The target is ribulose-5-phosphate 4-epimerase from Gammaproteobacteria.

Target sequence: MTEQQLREEMVQIGASLFSRGYATGSAGNLSLLLPDGNLLATPTGACLGELQAQRLSVVTLQGEWISGDKPSKEVTFHRAVYLHNPACKAIVTCTATI

Starting minibinder sequence: HRTITLVIPIEARPDPDNPDNAIVTLRAYVYDNGRLAGYRARTLRIRKGVRRSVRITVDLRSDPDMQVTADLGLFVN

Structure prediction before any mutation:
Amino acid sequence: MTEQQLREEMVQIGASLFSRGYATGSAGNLSLLLPDGNLLATPTGACLGELQAQRLSVVTLQGEWISGDKPSKEVTFHRAVYLHNPACKAIVTCTATI
Amino acid sequence: HRTITLVIPIEARPDPDNPDNAIVTLRAYVYDNGRLAGYRARTLRIRKGVRRSVRITVDLRSDPDMQVTADLGLFVN
Repeated sequence: MTEQQLREEMVQIGASLFSRGYATGSAGNLSLLLPDGNLLATPTGACLGELQAQRLSVVTLQGEWISGDKPSKEVTFHRAVYLHNPACKAIVTCTATI
Repeated sequence: HRTITLVIPIEARPDPDNPDNAIVTLRAYVYDNGRLAGYRARTLRIRKGVRRSVRITVDLRSDPDMQVTADLGLFVN
């Protein structure tokens, strides 16, 4: 998939998670591995139901913020998972307080 | 208050027996107030270019009457 297709896929995944109630407000975050080896990630404070493809964050696996809005704080955890798991292509995180 | 966090790394690799498929593994980790409380993995073959719905359910060790279920739409190119 191209980077643009992956950006659109993340928007669709976020909308689906939000409509199903897995994430409310700014809870939850996503990341995807891009073809160039960088990560596409949801921005800090972003509502999963209102993601904008062009504003998604791009970060290196070394933690450098390259483009887009400021990445979610959970990106540090996501980077560790990708670095220790070469087969990992995506991470979904959802949080609920009960 | 009790905070439940579900984290799902999704792995994908080529199917060596069928180039039209990918082998996908979902690893669901459930944290209860920051402590790992459950784990489940599912591995399945997914036809490339076709969206597939996948369910994964994780039992919580600290509360045997409680389960966490996620339905995810997967698409591999």

All structures and binding outcomes described here come from computational prediction, not from measurement.

## Variant 1: D71Q

With D71Q, predicted affinity falls relative to the starting design, the first incumbent. Asp71, in the binder's fifth strand, forms backbone-mediated hydrogen bonds with target Arg20 and Tyr22. Glutamine loses these and only grazes Arg20. The short, negatively charged aspartate probably offers a geometry, and an attraction to the arginine, that the longer neutral amide cannot reproduce.

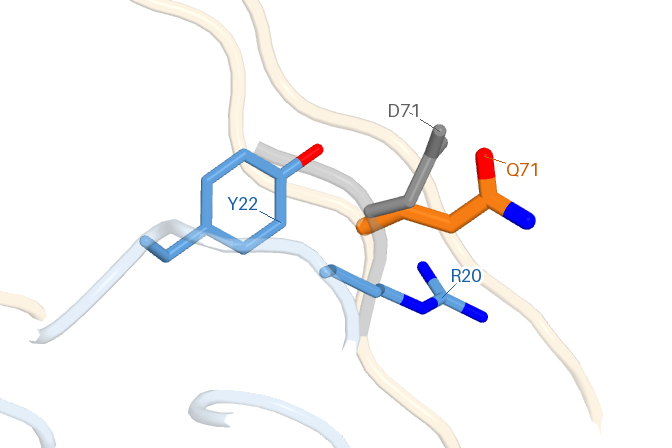
D71Q beside target Arg20 and Tyr22, with the old side chain in gray, the new one in orange and target residues in blue. Each close-up shows one of several predicted models, with close polar atoms joined by dashes; a bond that most other predictions lack is treated as absent in the text.

## Variant 2: L6Y

L6Y is predicted to be harmless but no improvement, and the incumbent stays. Leu6 lies in the binder's first strand and pairs with target Cys94 through a main-chain hydrogen bond. Tyrosine keeps that bond and also rests against Cys94. The position evidently has room for an aromatic ring, although the added contact brings no apparent benefit.

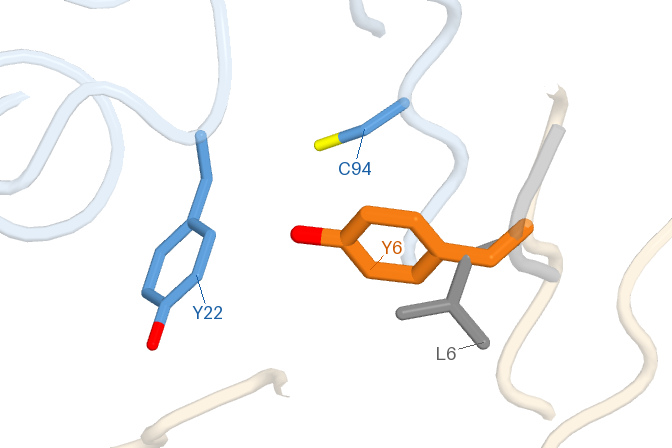
L6Y with target Tyr22 and Cys94.

## Variant 3: E11R

E11R is predicted to weaken binding severely. Glu11, toward the end of the binder's first strand, hydrogen-bonds to target Asn85 and lies against Asn85, Ala87 and Cys88. With arginine, the binder can no longer be placed reliably on the target. Replacing a hydrogen-bond acceptor with a longer, positively charged donor plausibly spoils the fit to this loop, though the uncertain structure cannot confirm it.

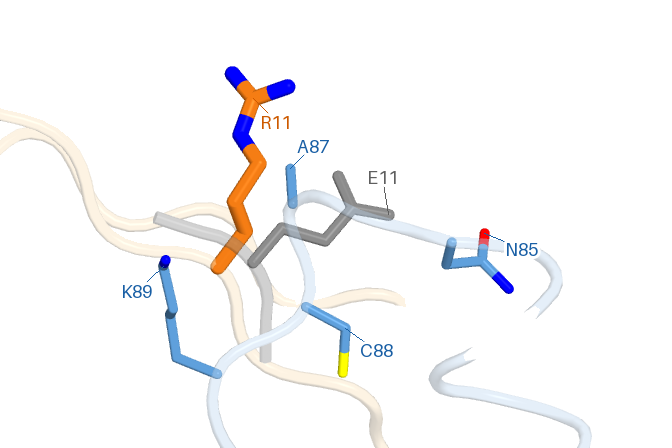
E11R with target Asn85, Ala87, Cys88 and Lys89.

## Variant 4: R51I

The swap R51I is predicted to be harmful. From a binder loop, Arg51 reaches a target helix, forming a salt bridge with Glu9 and a hydrogen bond with Gln12. Isoleucine makes no consistent contact with the target. It has neither the length nor the charge of arginine, which likely explains the loss.

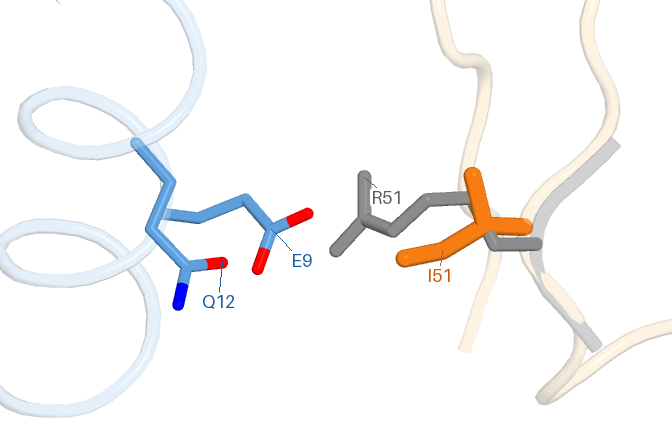
R51I with target Glu9 and Gln12.

## Variant 5: T3M

T3M leaves predicted affinity essentially unchanged and is not retained. Thr3, early in the binder's first strand, only brushes target Thr95, Ala96 and Thr97. The longer methionine settles against Thr95, and elsewhere binder Asp71 gains a salt bridge with target Arg20. Neither addition translates into a better outcome, a reminder that new contacts need not mean a better design.

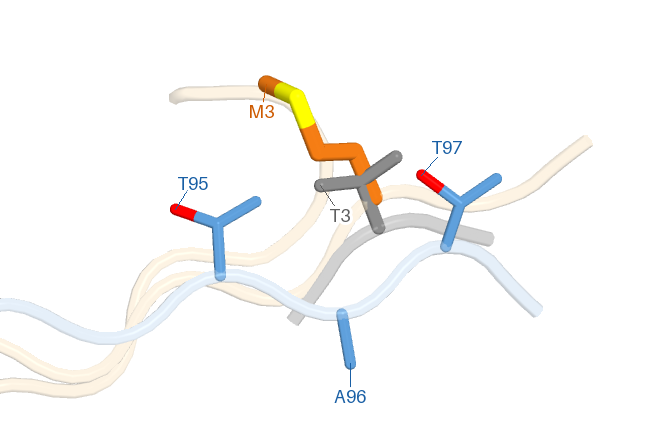
T3M with target Thr95, Ala96 and Thr97.

## Variant 6: I10S

With I10S, predicted affinity falls sharply. Ile10, in the binder's first strand, makes main-chain hydrogen bonds with target Lys89 and Ala90 and presses against Ala90. The serine variant has no dependable bound arrangement. Serine has the same backbone groups, so the likely cause is the loss of a bulky, nonpolar side chain that favors strand conformation and supports the pairing.

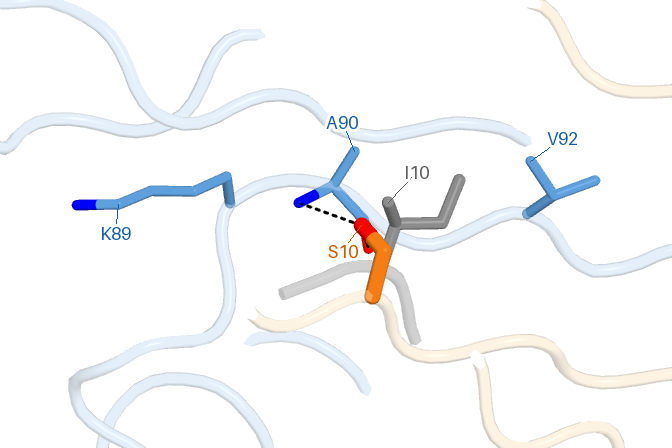
I10S with target Lys89, Ala90 and Val92.

## Variant 7: D71A

D71A is predicted to weaken binding. The hydrogen bonds from binder Asp71 to target Arg20 and Tyr22 disappear, leaving alanine in marginal contact with Tyr22. Since both a smaller residue and the larger glutamine fare worse, crowding alone is an unlikely explanation. The feature that both lack is aspartate's carboxylate.

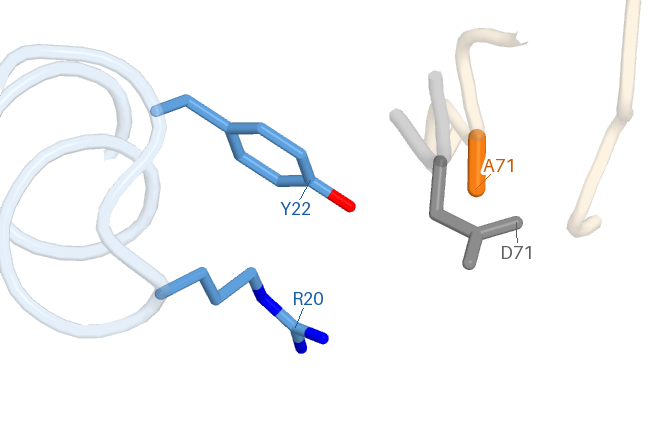
D71A with target Arg20 and Tyr22.

## Variant 8: R51V

Under R51V, predicted affinity falls. Valine gives up the salt bridge to target Glu9 and the hydrogen bond to Gln12, and finds no lasting partner in their place. The result matches that of isoleucine and suggests that a short, branched hydrocarbon on this binder loop has little to offer the polar side of the target helix.

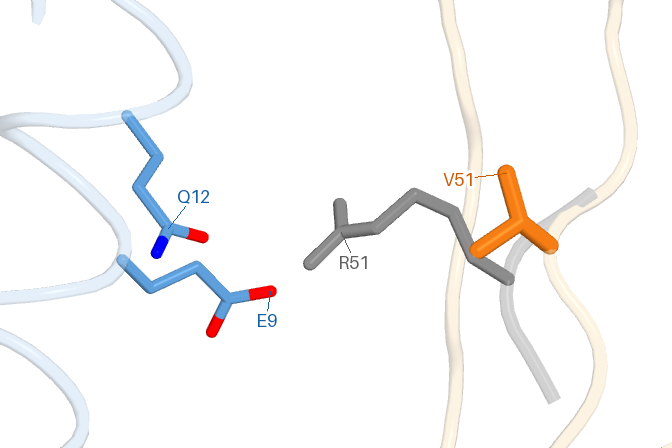
R51V with target Glu9 and Gln12.

## Variant 9: I10N

I10N is predicted to be very harmful. Where binder Ile10 pairs with target Lys89 and Ala90, asparagine leaves the whole placement of the binder uncertain. Asparagine is closer to isoleucine in size than serine is, but it is polar and generally a poor strand former. Together, the two variants point to a need for nonpolar, strand-favoring character here.

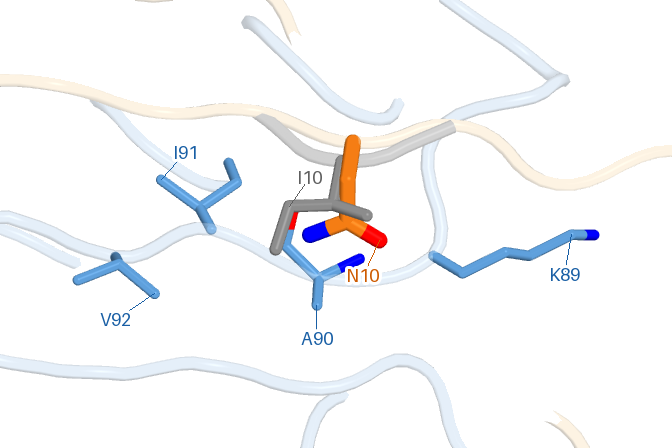
I10N, with the variant superimposed on the earlier design's pose, beside target Lys89, Ala90, Ile91 and Val92.

## Variant 10: I4N

The swap I4N lowers predicted affinity. Asparagine preserves the main-chain hydrogen bond between position 4 of the binder's first strand and target Ala96, but its neighbors suffer. Binder Arg2 no longer lies against target Ile98, and binder Thr5 loses its hydrogen bond to target Thr95. A polar residue less suited to a strand may loosen this end of the pairing.

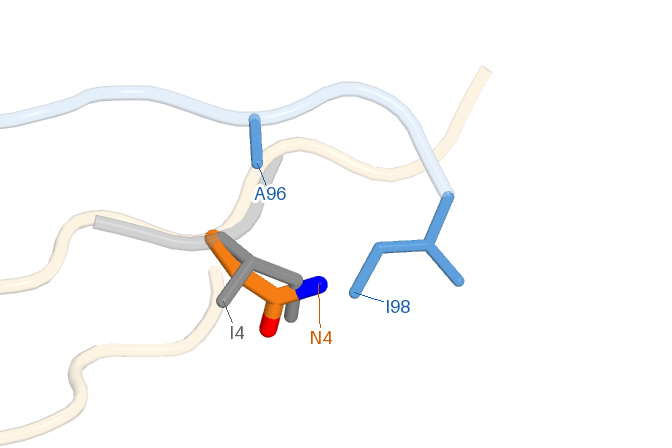
I4N with target Ala96 and Ile98.

## Variant 11: A70I

A70I is predicted to strengthen binding greatly, and this variant becomes the incumbent. Ala70, in the binder's fifth strand, scarcely reaches target Tyr22, whereas isoleucine sits firmly against it. The larger hydrocarbon probably fills space that alanine leaves open and buries nonpolar surface around the tyrosine. Its branching close to the backbone also suits a strand and may steady this part of the binder.

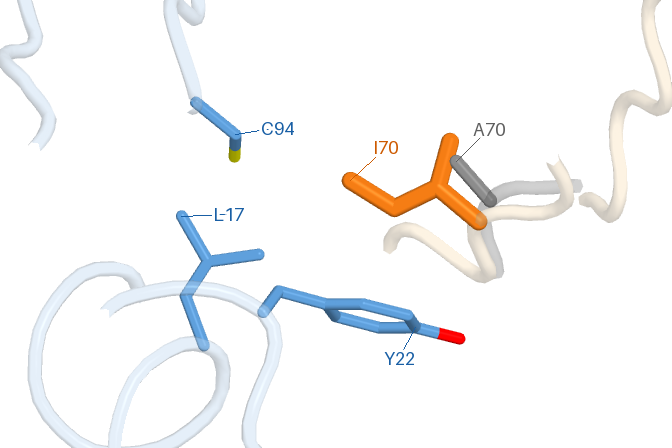
A70I with target Leu17, Tyr22 and Cys94.

## Variant 12: I10V

With I10V, predicted affinity falls below that of the new incumbent, which carries A70I. Valine retains both the main-chain bonds to target Lys89 and Ala90 and the contact with Ala90, so the contacts do not explain the decline. Being one carbon shorter, it may fill the site less completely. The penalty is milder than with serine or asparagine, consistent with valine remaining nonpolar and branched.

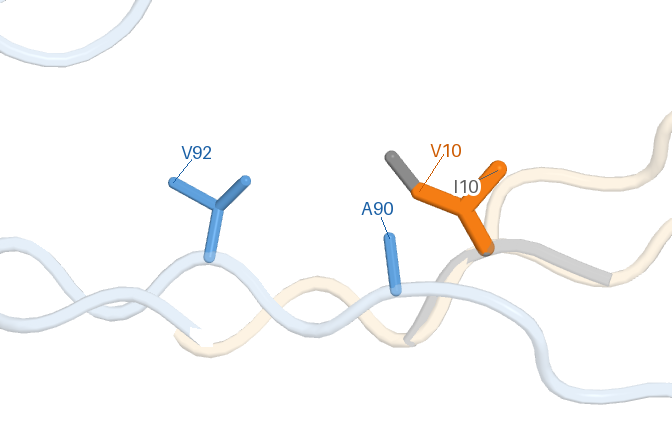
I10V with target Ala90 and Val92.

## Variant 13: V7Y

V7Y is predicted to be harmful. Val7, midway along the binder's first strand, leans on Phe77 in a target helix. Tyrosine keeps that contact and extends to target Thr93, so no lost contact accounts for the outcome. The large ring and its hydroxyl may be awkward to accommodate in a space that suits compact valine.

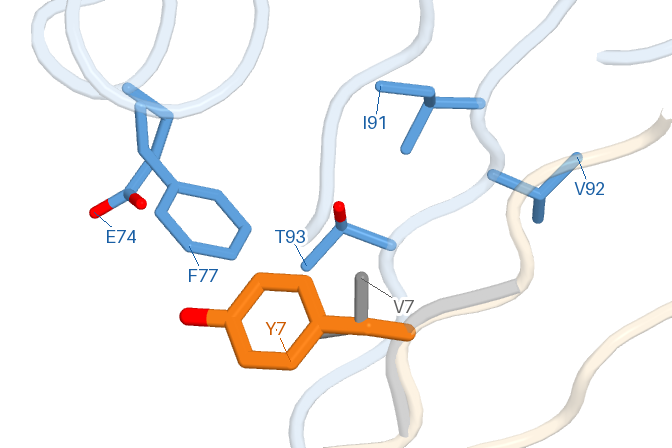
V7Y with target Glu74, Phe77, Ile91, Val92 and Thr93.

## Variant 14: L6V

L6V makes no appreciable difference to predicted affinity, so the binder keeps Leu6. The main-chain hydrogen bond to target Cys94 is present with either residue. With both the smaller valine and the larger tyrosine tolerated, this position appears to contribute more through its backbone than through the size of its side chain.

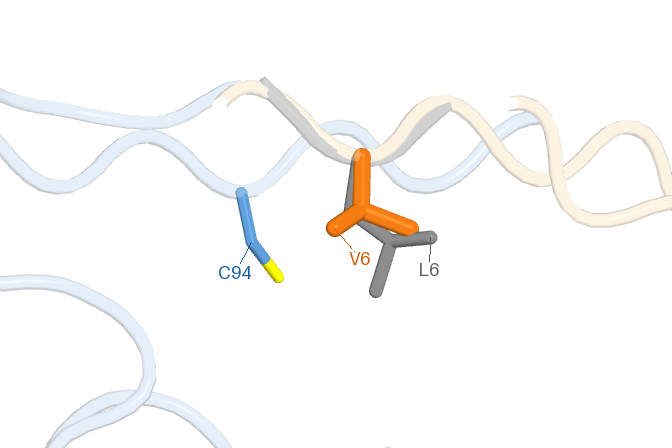
L6V with target Cys94.

## Variant 15: I8L

The swap I8L is predicted to be neutral and is not carried forward. In the binder's first strand, leucine maintains the main-chain bond that Ile8 makes with target Val92 and adds close contact with that residue. Meanwhile, binder Asp71 loses its hydrogen bond to target Arg20. These changes may offset each other, or both may be minor.

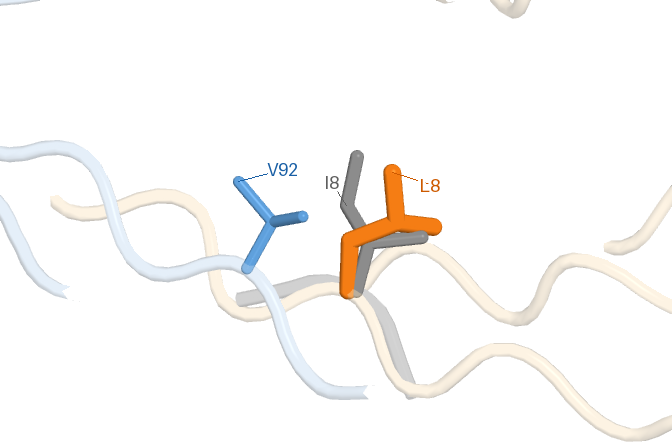
I8L with target Val92.

## Variant 16: A12E

With A12E, predicted affinity rises, and the incumbent now carries A12E + A70I. Position 12, late in the binder's first strand, makes a main-chain hydrogen bond with target Ala87 both before and after the swap. The contacts therefore leave the gain unexplained. A general attraction between glutamate and nearby target Lys89 is conceivable, but no salt bridge is seen.

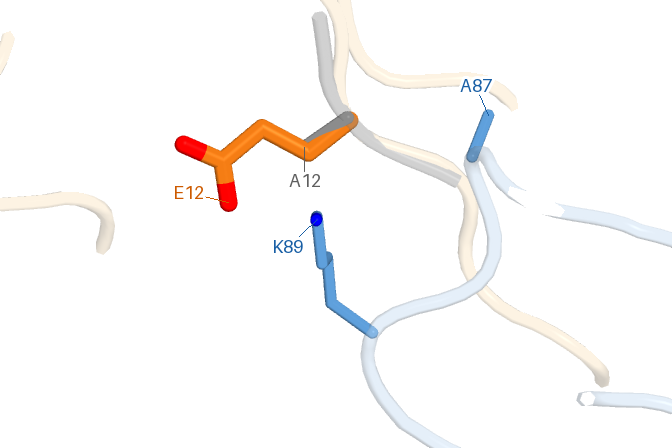
A12E with target Ala87 and Lys89.

## Variant 17: R51H

R51H is predicted to weaken binding. In the incumbent, binder Arg51 still forms its salt bridge with target Glu9, whereas histidine holds no stable contact with the target. Histidine can form hydrogen bonds, but it is shorter and mostly uncharged at neutral pH. Taken with the isoleucine and valine variants, this suggests that polarity is insufficient without reach and positive charge.

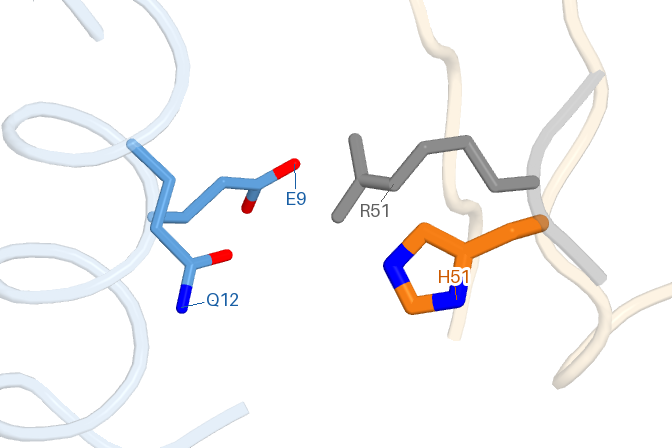
R51H with target Glu9 and Gln12.

## Variant 18: L6P

Under L6P, predicted affinity falls steeply. Proline keeps a main-chain bond to target Cys94 and nestles against it, and binder Thr5 gains contact with target Thr95, but binder Ile70 loses contact with target Leu17. Unlike leucine, tyrosine and valine, proline lacks a backbone amide hydrogen and restricts the chain's geometry. It probably distorts the paired strand, despite the contacts that remain.

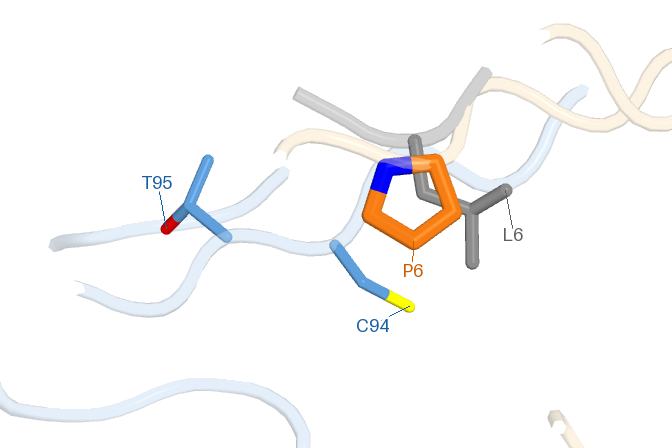
L6P with target Cys94 and Thr95.

## Variant 19: I4V

I4V is predicted to be helpful, and the variant replaces the incumbent. Valine keeps the main-chain bond to target Ala96 and now fits against Ala96 and Ile98. Binder Thr3 gains contact with target Thr95, as does binder Leu6 with Thr95 and Ala96. In exchange, binder Ile70 loses contact with target Leu17, and binder Asp71 its hydrogen bond to target Tyr22. The smaller side chain may let the strands sit closer while keeping the nonpolar, branched character that asparagine lacks.

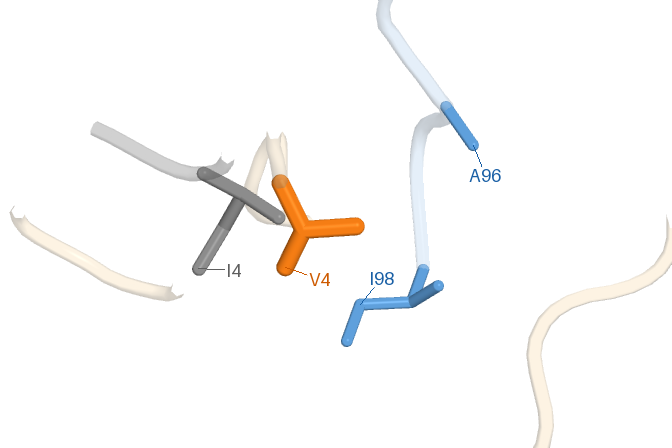
I4V with target Ala96 and Ile98.

## Final design

The best design carries I4V + A12E + A70I. It is predicted to bind much more strongly than the starting design, and its interface is modelled with confidence.

Final sequence: HRTVTLVIPIEERPDPDNPDNAIVTLRAYVYDNGRLAGYRARTLRIRKGVRRSVRITVDLRSDPDMQVTIDLGLFVN

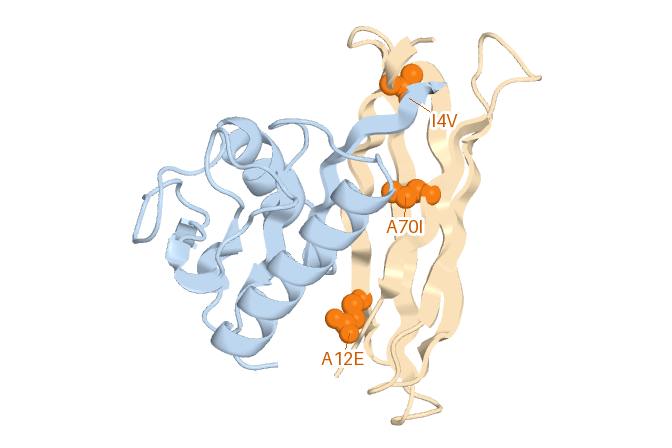
The whole final complex, with the target in pale blue, the binder in pale orange and the side chains that differ from the start as orange spheres.

## What the predictions favor

The predictions favor a binder whose first strand pairs with the target from Ala87 to Ile98, using main-chain hydrogen bonds at binder positions 2, 4, 6, 8, 10 and 12. Position 10 is especially sensitive and does best with isoleucine, while position 4 prefers the smaller valine. Position 6 accepts leucine, valine or tyrosine, position 8 isoleucine or leucine, and position 3 threonine or methionine. Compact valine at position 7 suits target Phe77. Glutamate is favored at position 11, against target Asn85 and Ala87, and at position 12, where the reason is unclear.

Beyond that strand, the largest predicted gain comes from a bulky nonpolar residue, isoleucine, at binder position 70 against target Tyr22. Aspartate is preferred at position 71 beside target Arg20, and arginine at position 51, where it can reach target Glu9.

The changes to avoid most are serine or asparagine at binder position 10, arginine at 11 and proline at 6. Smaller but clear predicted penalties follow asparagine at 4, tyrosine at 7, valine at 10 and the tested replacements of Arg51 and Asp71. Additional contacts alone are a poor guide: the predictions favor side chains that fit the available space while preserving the strand pairing and its polar anchors.